# Substitutions in a minibinder against a DUF3859 domain-containing protein

The binder covered a set of strands and adjoining loops on its target, a DUF3859 domain-containing protein from Hyphomicrobiales. This surface offered open backbone groups, hydrophobic patches and scattered charges.

Target sequence: MNDARSRALVAALAAALAASGFGAGTAAAHPTAEILDWGPIVGRRAPEAPLGTGGTGLAPAVPMSHQRYLDRTDAIEARLCRSFGVKLRILPGAGEPEPGAVVVRVLHPTFTGPDGATSAEDDFASAIVFGQTHVGFTFDHDWEMRPGDWTFVVAAGGAIVATKRFHVALPPPGSPTSDCGGGTS

Starting binder, 94 residues: GVVEKLKKLFEEYGYDLTDEQIEEALKKIMEADSLEEVANIAAKEGAALDGEGLEEFFDILREKLKEKFSEEAIDLIIKMAKEKVGKFSYNIFR

The binder's tail, positions 89 to 94, lay along the target's strands and formed backbone hydrogen bonds with them, while its helices gathered around target V129 and F130. All structures and binding outcomes here were computed predictions, not measurements.

## 1. Positions 10 and 13

Engineered into the starting binder, F to Q at position 10 and Y to R at position 13 were predicted to loosen binding greatly. Binder F10 had rested against target F130, and binder Y13 against target S65 and H66. Losing both rings may have removed important packing, but the candidate could not be placed reliably. The start remained the working design.

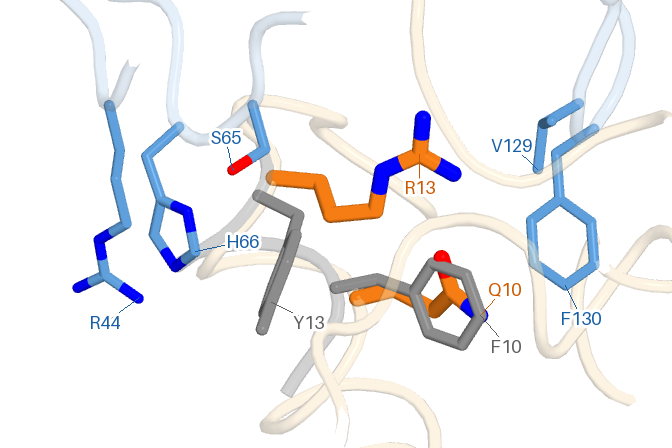
Binder F10Q and Y13R near target S65, H66 and F130, with old side chains gray, new ones orange and target residues blue. Throughout, dashed lines are the polar contacts of just the one model drawn; the description keeps to bonds found in a majority of the models.

## 2. Positions 90 and 94

The prediction for Y to V at position 90 with R to Y at position 94 was essentially unchanged binding. Packing at binder position 90 moved from target P63 to A127 and V129. Binder Y94 lost arginine's salt bridges to target D122 and E144, but its hydrogen bonds to target T56 and D122 may have compensated. Neither substitution was kept.

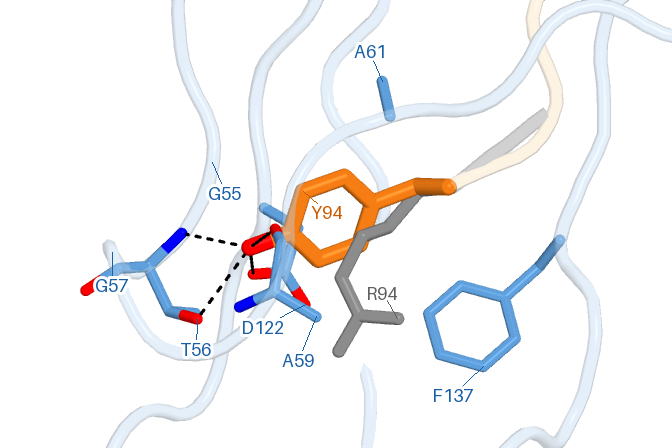
Binder R94Y with target T56, A59, D122 and F137.

## 3. Positions 28 and 94

With K to M at position 28 and R to P at position 94, binding was expected to stay level with the working design. Binder M28 made no lasting contact. Binder P94 formed no salt bridges but still lay against target A59, F124 and F137, suggesting that charge was dispensable there. The pair was set aside.

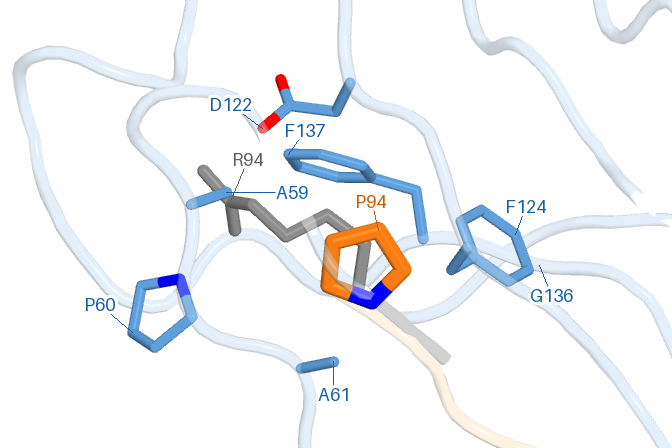
Binder R94P with target A59, D122, F124 and F137.

## 4. Positions 44 and 90

For K to Q at position 44 with Y to S at position 90, affinity was estimated to be higher than the working design's. Binder Y90 had leaned on target P63, whereas the small, polar serine hydrogen-bonded to target T133 and the A127 backbone. Binder position 44 only grazed the target before and after, so serine seemed the likelier contributor, though it was not tested alone. Both substitutions entered the working design.

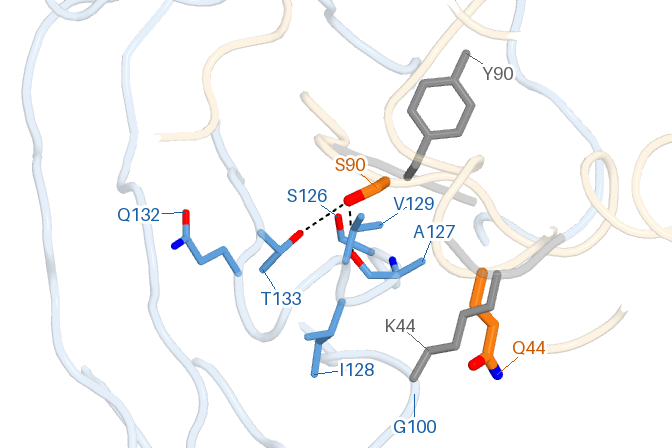
Binder K44Q and Y90S with target A127, I128, V129 and T133.

## 5. Positions 44 and 91

Introducing Q to A at position 44 and N to Y at position 91 sharply loosened predicted binding. Binder N91 had fitted against target Q67 and H134, hydrogen-bonding to the latter's backbone. Tyrosine may have been too bulky for this site, although no dependable complex emerged to show it. The candidate was dropped.

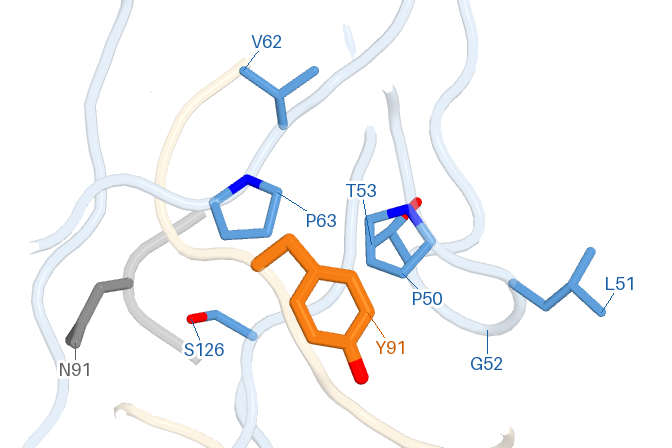
Binder N91Y, laid onto the earlier design's pose, with target V62, P63 and S126.

## 6. Positions 17 and 40

The modelling suggested that L to F at position 17 with N to F at position 40 weakened binding. Binder F17 extended leucine's contact with target F130 to V129 and Q132, while position 40 stayed off the interface. However, binder D50 lost a salt bridge to target R44, and such shifts may have outweighed the added packing. Neither was retained.

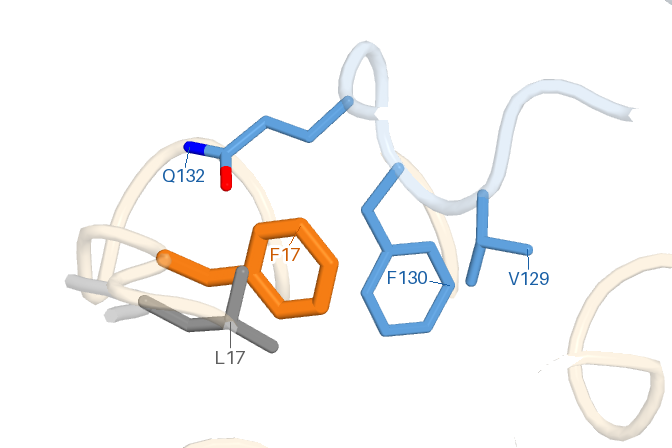
Binder L17F with target V129, F130 and Q132.

## 7. Positions 15 and 91

After Y to G at position 15 and N to G at position 91, binding was expected to decrease. Binder G15 gave up packing against target V129 and Q132. Binder G91 kept its backbone bonds to target M64 and S126 but lost contact with Q67 and H134. Glycine's flexibility may also have made both loops costlier to order. The working design stood.

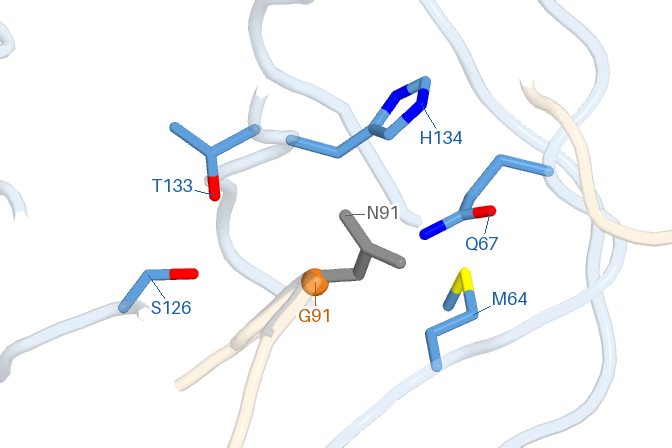
Binder N91G with target M64, Q67, S126 and H134.

## 8. Positions 45 and 92

The candidate with E to S at position 45 and I to V at position 92 had an estimated affinity close to the working design's. Binder S45 no longer packed against target F130. Binder V92 touched fewer residues than isoleucine but preserved backbone bonds to target S126, H134 and G136, which perhaps sufficed. It was not carried forward.

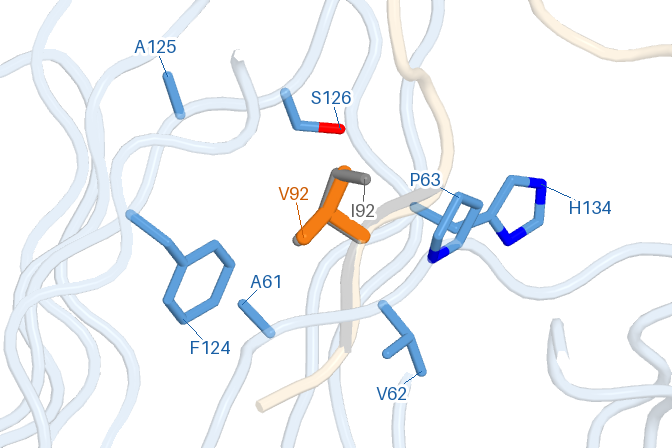
Binder I92V with target A61, F124, S126 and H134.

## 9. Positions 13 and 91

Built into the working design, Y to T at position 13 and N to H at position 91 loosened modelled binding severely. Binder T13 lost tyrosine's packing against target S65 and H66, and binder D50 lost its bonds to target R44 and S65. Binder H91 still touched target H134 but no longer bonded to its backbone. Either substitution could have been responsible, and both were discarded.

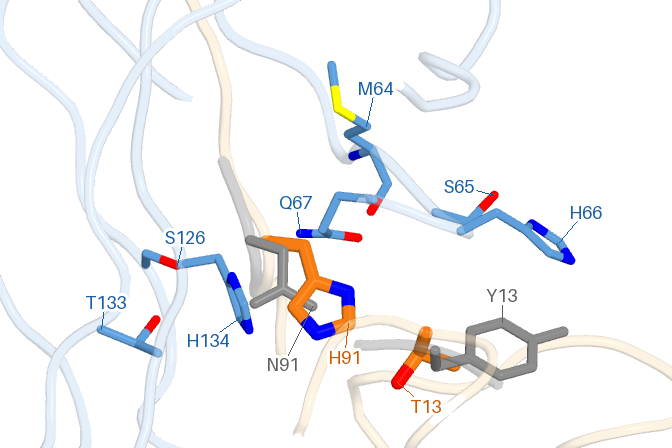
Binder Y13T and N91H with target M64, S65, H66 and H134.

## 10. Positions 13 and 93

Weaker binding was predicted for Y to T at position 13 with F to V at position 93. Binder T13 again only brushed the target. Binder V93 kept its backbone bond to target V62 and reached target R45, but lost the ring's contacts with target I41, S83, H134 and V135, probably underfilling that site. Neither was kept.

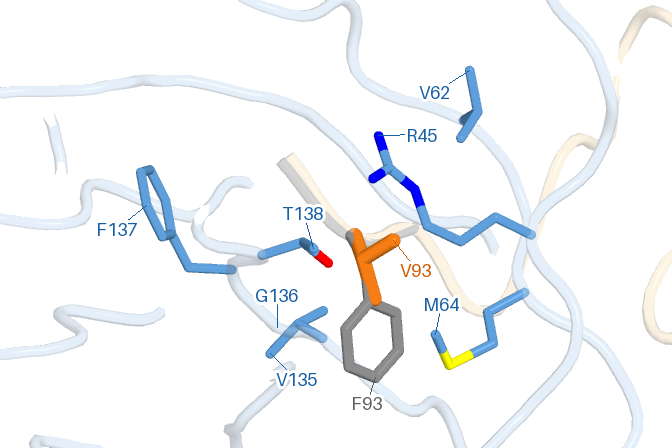
Binder F93V with target R45, V62, M64 and G136.

## 11. Positions 45 and 91

Once E to Q at position 45 and N to V at position 91 were made, binding was expected to increase. Binder Q45 stayed against target F130 and added a hydrogen bond to its backbone, plausibly because an amide can donate one where a carboxylate cannot. Binder V91 lost its hydrogen bonds to target S126 and H134 but kept the H134 packing and the backbone bond to target M64. Valine's preference for extended backbones may have helped. This candidate became the working design.

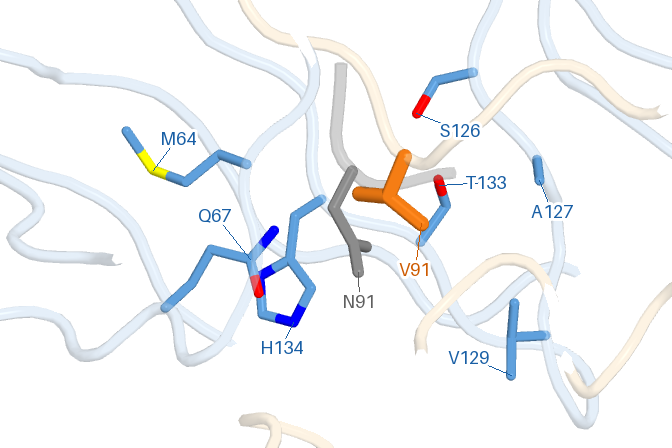
Binder N91V with target M64, Q67, S126 and H134.

## 12. Positions 28 and 45

With K to S at position 28 and Q to M at position 45, estimated affinity remained near the working design's. The binder lost a salt bridge to target E98 and the hydrogen bond to target F130, although methionine still lay against that residue. Neither polar contact appeared essential. The working design was unchanged.

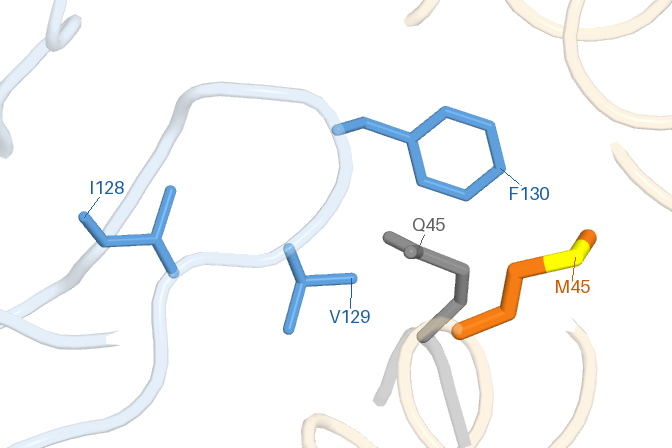
Binder Q45M with target I128, V129 and F130.

## 13. Positions 45 and 47

Placed in the working design, Q to V at position 45 and A to V at position 47 preserved predicted binding. Binder V45 lacked glutamine's hydrogen bond but touched target V129 as well as F130, possibly an even trade. Binder V47 stayed at the margin of the interface. Neither was adopted.

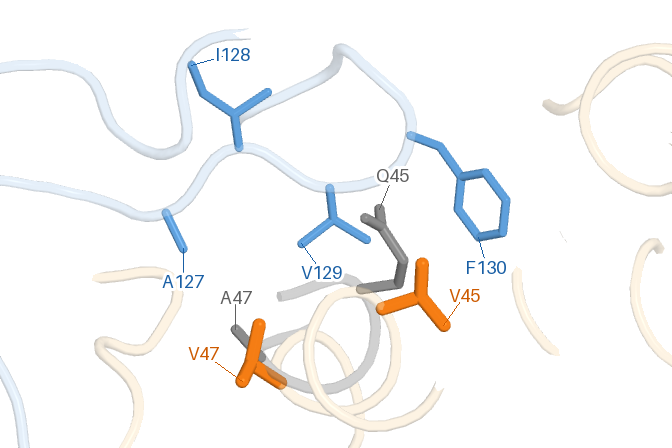
Binder Q45V and A47V with target A127, V129 and F130.

## 14. Positions 89 and 92

The modelling indicated that S to G at position 89 with I to Q at position 92 strengthened binding. Binder G89 lost serine's packing against target A125. Binder Q92 stayed against target A61 and exchanged its other packing for a hydrogen bond to the target A125 backbone. Satisfying that backbone group may have helped, as may glycine's freedom at the start of the tail. Both were carried forward.

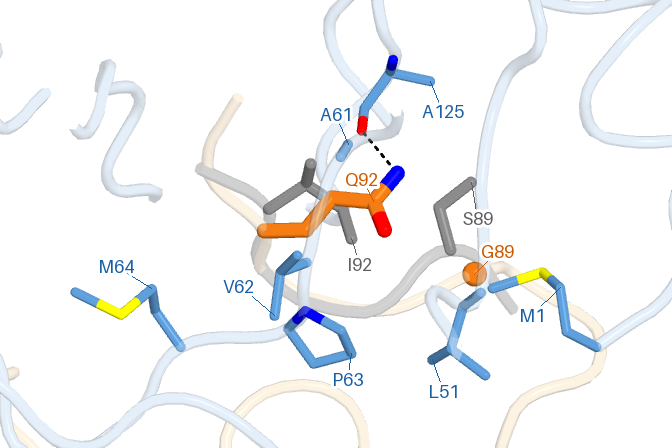
Binder S89G and I92Q with target A61, P63 and A125.

## 15. Positions 45 and 92

Given Q to I at position 45 and Q to H at position 92, binding was expected to fall far below the working design's. Binder I45 retained only packing against target F130. Binder H92 contacted target P63 and G136 but lost the hydrogen bonds to target A125 and S126. Since candidates with M or V at position 45 had held level, histidine seemed the likelier cause. The pair was rejected.

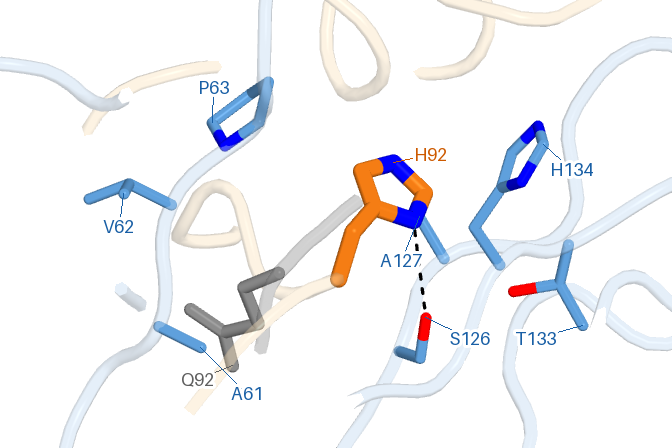
Binder Q92H with target A61, P63 and S126.

## The final design and what the target favored

Candidate 14 was the best overall, with far stronger predicted binding than the start and a confidently modelled interface. It carried K44Q, E45Q, S89G, Y90S, N91V and I92Q.

Final binder: GVVEKLKKLFEEYGYDLTDEQIEEALKKIMEADSLEEVANIAAQQGAALDGEGLEEFFDILREKLKEKFSEEAIDLIIKMAKEKVGKFGSVQFR

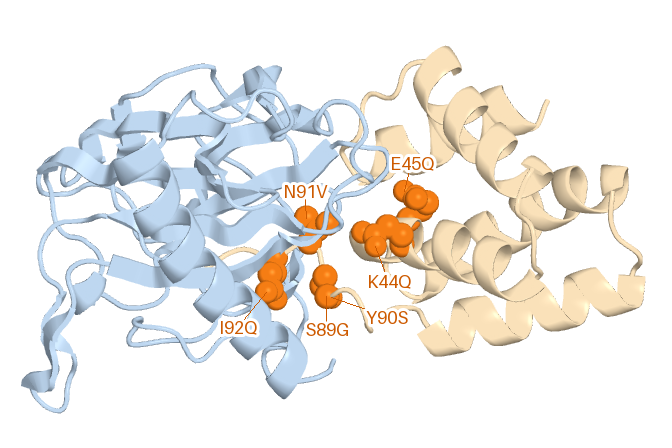
The final complex, with the target pale blue, the binder pale orange and side chains that differ from the start as orange spheres.

The predictions favored a binder tail hydrogen-bonded to the target's strands, with small, polar S90, compact V91, an amide at 92 and aromatic F93. They also favored retaining binder F10, Y13, Y15 and L17 against the target's loops and neighboring strand. Binder Q45 suited target F130, although positions 45 and 94 both tolerated varied side chains.

Predicted binding suffered in candidates that removed those aromatic residues, put rings at binder position 91 or 92, added phenylalanines at 17 and 40, or placed glycines at 15 and 91. Because substitutions came in pairs, each preference for a single position remained an inference.